Biochemist: The target is a DUF4304 domain-containing protein from unclassified Candidatus Saccharibacteria.

Target sequence: MQSYEEVAREVDGIVDSMGEHIDGNIKKIVIALRMAGFPTSSSCEGHTNWGLPYPWVEVYALEQEGVAWKKTNNLERKKMQSFIEDFNKSHKANHHLLLQNIGIFGAFRLQNVTWDQNAEADLDKLLDYQKEMDSFAEFIFQKLEANN

Starting minibinder: MKRELTEKEKMVEDETIEKLKENGGKLRVGKMPEDLAADFRIVLGQSTEPAIAELVKNFKNVEVVKDKDDGFTYLKLV

This is the structural model for those sequences.
Amino acid sequence: MQSYEEVAREVDGIVDSMGEHIDGNIKKIVIALRMAGFPTSSSCEGHTNWGLPYPWVEVYALEQEGVAWKKTNNLERKKMQSFIEDFNKSHKANHHLLLQNIGIFGAFRLQNVTWDQNAEADLDKLLDYQKEMDSFAEFIFQKLEANN
Amino acid sequence: MKRELTEKEKMVEDETIEKLKENGGKLRVGKMPEDLAADFRIVLGQSTEPAIAELVKNFKNVEVVKDKDDGFTYLKLV
């Protein structure tokens, strides 16, 4: 199992095909998920002016093509759902965390969505969502440390 | 001459055609449905727009066009 420092260094080195690093306000949960063994593939801290107004992390386990990748991604999804359920039991969370199936290859996104009925971005909500992602990251760190 | 698509790439081609049909034969590249955008990223391991540009040039019934009236780039069913 990689240390926090090893994973943090790897995450700091990630640059997408447009030359951009992992966003600062999503970095902690990306590190925590990778330490827990989840293959994160894309992420965003959320924005009020463009894109999605909430933070998200996509998970996609690339294995052999065909049936194997769907099965692997289903297992990853179940594992992360268990972390979310344990988090909700142990915290006064807003219960915003959910897993959204995305695309046709079994990928899923961790995101804070209480469905915003008016669809408008809200900076205060975005900051609260980012704080909840940080809290979930801390929960994961503590769970990994306890199991060592 | 178009290169042979992998099985996953053929699945994205089919998904693209389905979404185009659902949207009147035309989709704006900068505002793709999130499921389709994610599948382009997954198949090529790239950001959405570079992945679209690289892959769609090999699709049989889809072209990339820039609309002269609004300046936006679209995928269009041929």

Structural biologist: All structures and mutation effects here are inferred from computer predictions rather than measured.

Biochemist: I'm deciding whether to order the D35N variant. Should it bind better or worse than the starting design?

Structural biologist: Neither; predicted binding is about the same. In the binder's second helix, asparagine keeps aspartate's packing and hydrogen bond with the backbone of target G103, so the charge seems dispensable. The starting design remains the current lead.

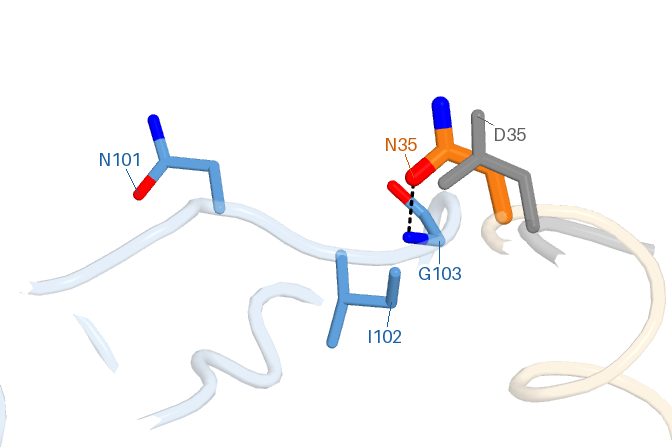
D35N beside target N101, I102 and G103, with the old side chain gray, the new one orange and target residues blue. Dashes in these pictures mark polar contacts in a single prediction; the text follows the consensus of the predictions, so the two can differ.

Biochemist: Would you expect M11E+A38Y to destabilise the complex?

Structural biologist: Yes, it is likely destabilised. In the first helix, M11 lies against target I104 and F105. Glutamate keeps F105 and pairs with target K70, but loses I104. In the second helix, tyrosine packs against target I102 and A107, where alanine hardly reaches the target. Binder K8 also loses its hydrogen bond to target Y60. Either mutation could be responsible.

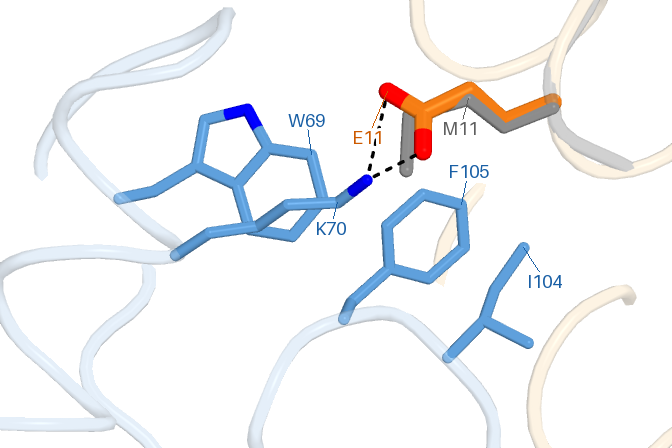
M11E near target K70, I104 and F105, with the old binder overlaid on the new pose.

Biochemist: Would E34Q hurt how this binder sticks?

Structural biologist: No, likely no real effect. This second-helix position trades a salt bridge with target R109 for a hydrogen bond and adds packing against target L52. The charge pair appears replaceable.

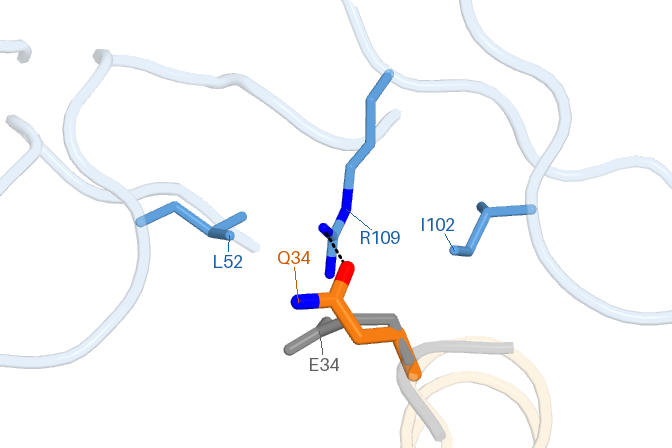
E34Q with target L52, I102 and R109.

Biochemist: Does K8S+D35N retain, exceed or fall short of the current lead's binding?

Structural biologist: It exceeds it in the prediction and becomes the current lead. In the first helix, serine gives up lysine's contacts with target Y60 and W69 but keeps F105, and hydrogen-bonds to target E65 and the G66 backbone. Binder T6 and E7 join in on that loop, although binder I42 loses target F105. N35 still holds target G103. Since D35N alone changes little, K8S probably drives the gain, perhaps because a small side chain lets the helix approach the loop.

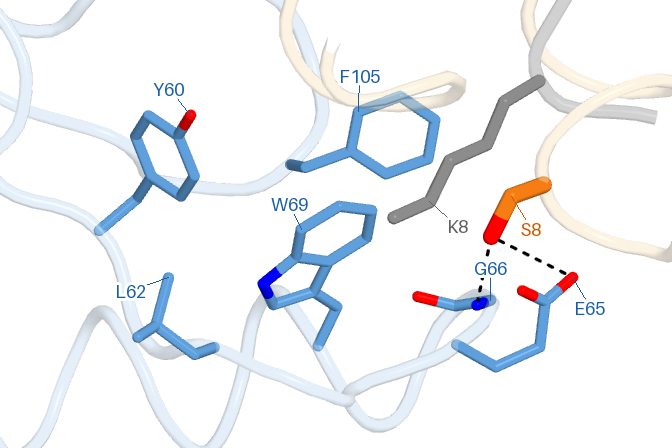
K8S among target Y60, E65, G66, W69 and F105.

Biochemist: Can E34M out-bind the current lead?

Structural biologist: Yes, it is predicted to, and we carry it forward. The salt bridge to target R109 goes, and methionine settles against target W115. Its flexible, nonpolar chain plausibly suits that aromatic surface.

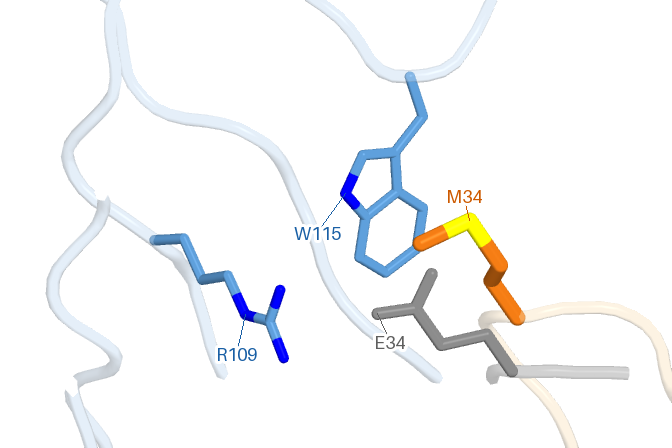
E34M with target R109 and W115.

Biochemist: How does I42Y stack up against the current lead?

Structural biologist: Behind it on predicted binding. Isoleucine, in the second helix, rests against target Y60 and W69. Tyrosine keeps both, reaches target I102 and A107, and hydrogen-bonds to target E58, but binder R41 loses its salt bridge to E58. The larger ring may displace a more valuable interaction than any it adds.

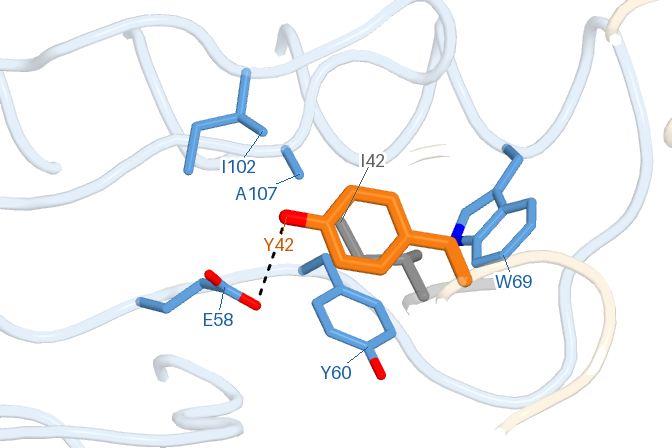
I42Y among target E58, Y60, W69, I102 and A107.

Biochemist: If I order D39P, should I expect better or worse binding?

Structural biologist: Much worse; predicted binding drops sharply. Aspartate lies along target G103 and F105 and hydrogen-bonds to the I104 backbone. Proline packs there but cannot make that bond, and may strain the second helix. Binder M34 and A38 gain target I102, while binder E7 and M11 lose contacts with target V67, and M11 also loses I104.

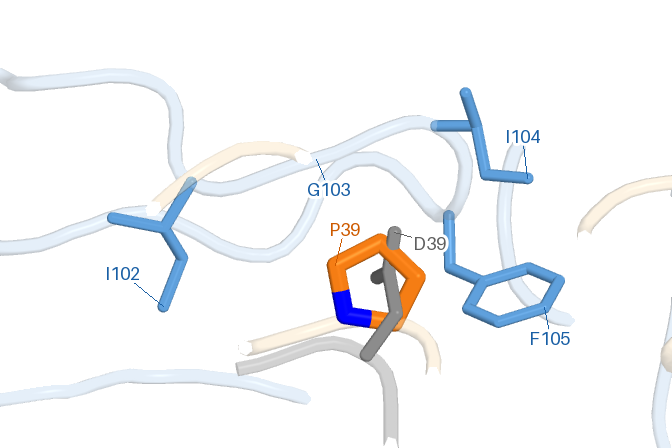
D39P beside target I102, G103, I104 and F105.

Biochemist: Would M34R+G45K destabilise the complex?

Structural biologist: No, it is likely stabilised, and this becomes the current lead. Arginine packs against target W115 as methionine does, and its flat, charged tip can suit an aromatic ring. Loop position 45 makes no lasting target contact with either residue. Binder V43 gains target W69, while M11 loses target V67 and I104, and E7 loses a backbone hydrogen bond to target E65. These shifts don't clearly explain the gain, and neither mutation can be credited alone.

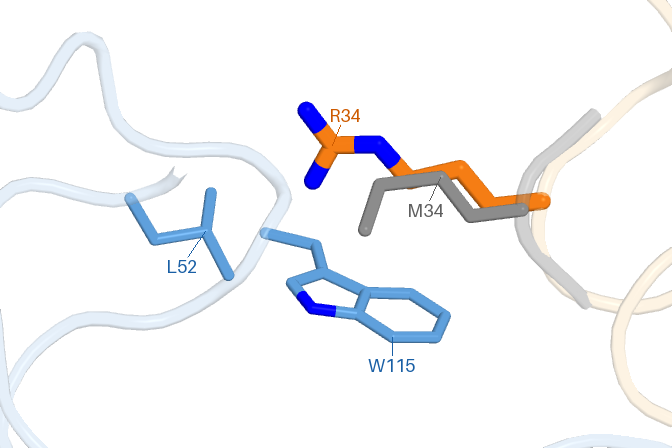
M34R with target L52 and W115.

Biochemist: Would S8D+M11L hurt binding?

Structural biologist: Yes, it's predicted to hurt badly. Aspartate keeps target G66 and F105 but loses serine's hydrogen bonds to E65, possibly through charge repulsion. Leucine only grazes target I104 and F105, whereas methionine packs against G66 and F105. Binder I42 regains F105, but E7 and E15 lose their target contacts, suggesting that the first helix loosens.

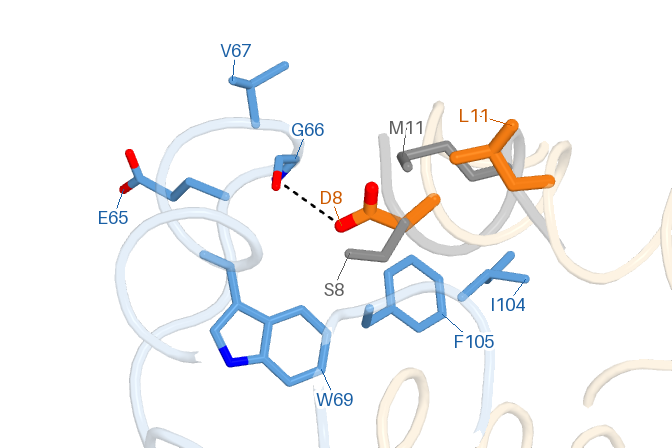
S8D and M11L near target E65, G66, I104 and F105.

Biochemist: Does S8Y+E15R keep the current lead's binding?

Structural biologist: It falls far short in the prediction, with no reliable placement on the target, so new contacts cannot be read. Tyrosine may be too bulky for serine's site beside target E65 and G66. Arginine reverses the charge of E15, which rests against target I104 from the first helix. Either could matter.

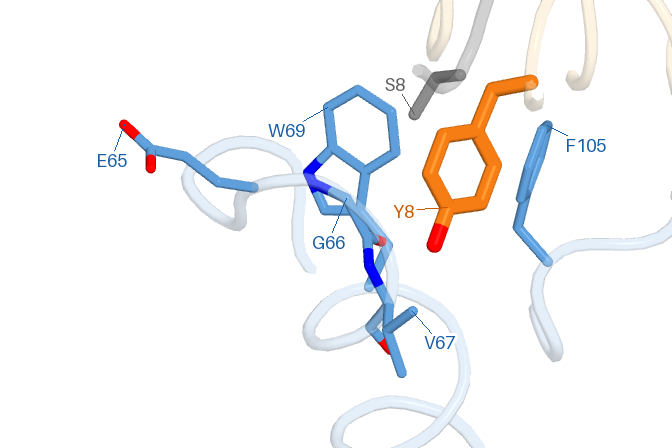
S8Y with target E65, G66, W69 and F105.

Biochemist: Can M11R out-bind the current lead?

Structural biologist: No, it is expected to fall well short. Arginine keeps target F105 but loses G66. Binder E7 and S8 each lose a hydrogen bond, to target V67 and E65 respectively, and binder V43 loses target W69. Methionine's unbranched, uncharged chain seems to fit here in a way that supports its neighbours.

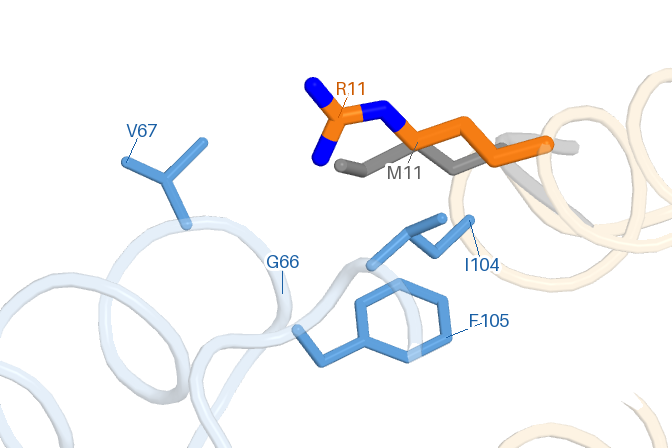
M11R near target G66, V67, I104 and F105.

Biochemist: How does R34P+I42E compare?

Structural biologist: Far behind, as modelled. Proline loses arginine's contact with target W115. Glutamate still touches target Y60 and W69, but brings negative charge close to target E58. Both changes look unfavourable, despite a new contact between binder N35 and target I102, and their effects cannot be separated.

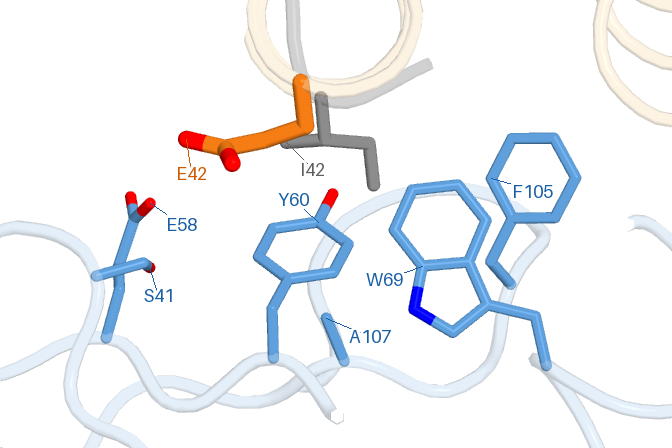
I42E near target E58, Y60 and W69.

Biochemist: Would an E7R+R41Y variant bind better or worse?

Structural biologist: Much worse by prediction, and its position on the target is uncertain. In the current lead, E7 packs against target G66 and hydrogen-bonds to the V67 backbone. R41, in the second helix, pairs with target E58 despite the nearby positive charge of target R109. Tyrosine cannot form that salt bridge, and arginine may not reproduce E7's hydrogen bond.

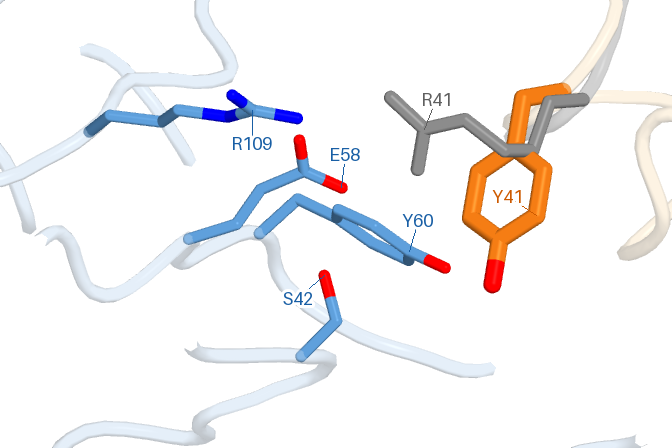
R41Y near target E58, Y60 and R109, with the variant overlaid on the earlier design's pose.

Biochemist: Would you expect F59M to destabilise the complex?

Structural biologist: No, stability likely stays the same. This binder loop position has no persistent target contact with either side chain. The current lead stands.

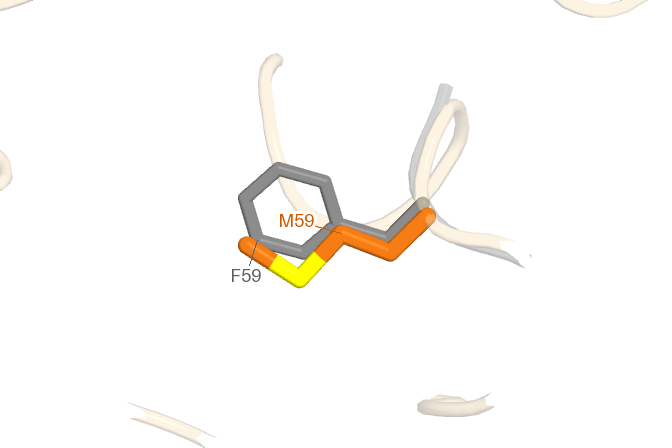
F59M, with no target residue close enough to be drawn.

Biochemist: Would S8I+D39K hurt how the binder sticks?

Structural biologist: Yes, it's predicted to hurt greatly, leaving no trustworthy bound arrangement. Isoleucine lacks serine's hydroxyl for bonding to the target's E65 loop, and lysine reverses the charge beside the target's I104 backbone. Both hydrogen-bonding sites may be disrupted.

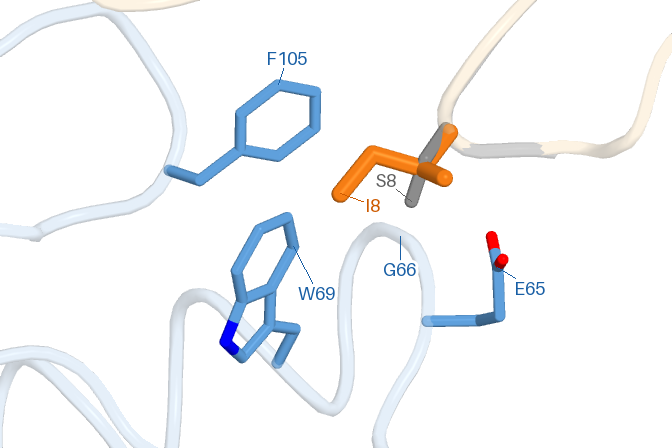
S8I near target E65, G66 and F105, with the variant overlaid on the earlier design's pose.

Biochemist: Does E7R+E15R retain, exceed or fall short of the current lead's binding?

Structural biologist: It is computed to fall far short, again without a dependable pose. The first-helix glutamates contacting target G66, V67 and I104 both turn positive. Each mutation also appears in another much weaker prediction, but never alone, so blame remains unassigned.

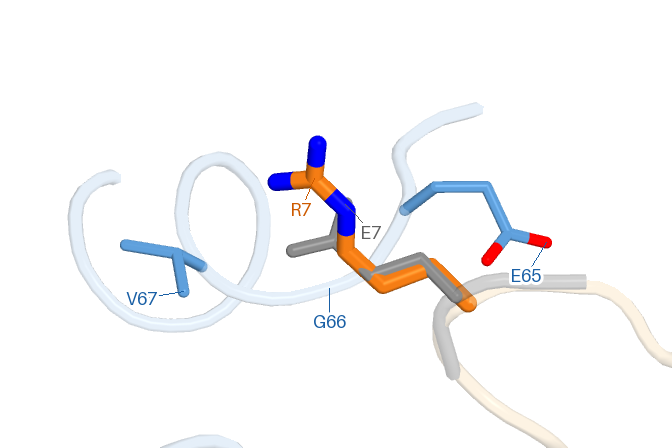
E7R near target E65, G66 and V67, with the variant overlaid on the earlier design's pose.

Biochemist: Can E15F+D39Q out-bind the current lead?

Structural biologist: No, predicted binding is far weaker. Phenylalanine keeps glutamate's contact with target I104. Glutamine keeps the I104 backbone hydrogen bond and adds one to target I102, but loses F105. Binder N35 also loses packing against target G103, and V43 against target W69. The longer side chain at 39 may shift the helix, though E15F could contribute.

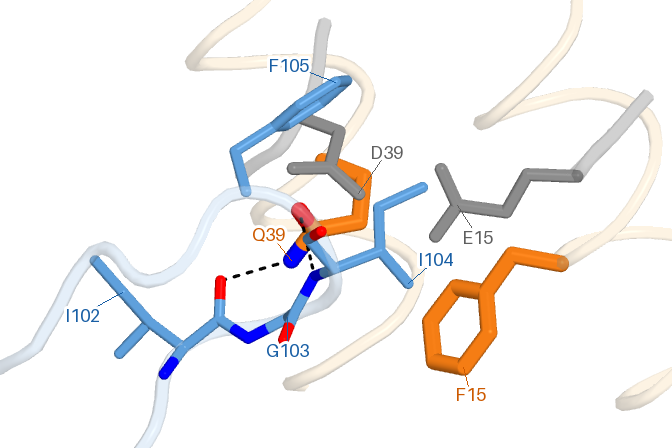
D39Q and E15F beside target I102, G103, I104 and F105.

Biochemist: Which design comes out best overall?

Structural biologist: The one carrying K8S+E34R+D35N+G45K. Its predicted binding is far better than the starting design's, and its interface is modelled confidently.

Final sequence: MKRELTESEKMVEDETIEKLKENGGKLRVGKMPRNLAADFRIVLKQSTEPAIAELVKNFKNVEVVKDKDDGFTYLKLV

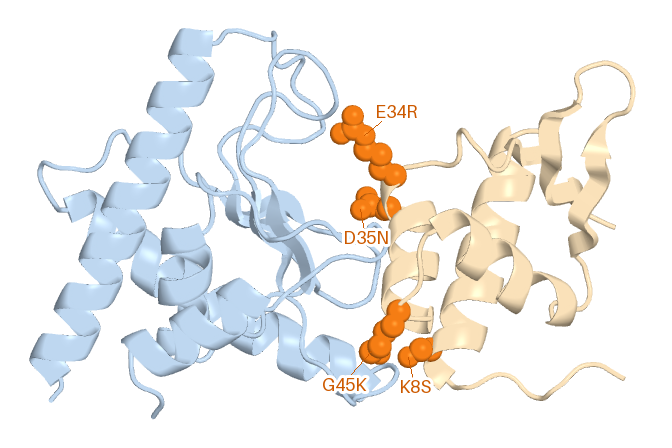
The final complex, with the target pale blue, the binder pale orange and side chains that differ from the start as orange spheres.

Biochemist: What does this target want from a binder?

Structural biologist: The predictions favour two helices gathered around target F105, which binder S8, M11, V12, D39 and V43 all touch. On the first, they favour small, polar serine at 8, joining T6 and E7 in hydrogen bonds to target E65 through V67, with methionine at 11 and E15 against target I104.

On the second, they favour methionine or arginine at 34 against target W115, aspartate or asparagine at 35, and aspartate at 39 for the backbone of the target's G103 and I104. R41 pairs with target E58, while the compact, nonpolar I42 meets target Y60 and W69.

They disfavour arginine at 11, proline at 39 and tyrosine at 42. With less certainty, because the mutations come in pairs, they also disfavour bulk or negative charge at 8, glutamate at 42, and arginine at 7 or 15.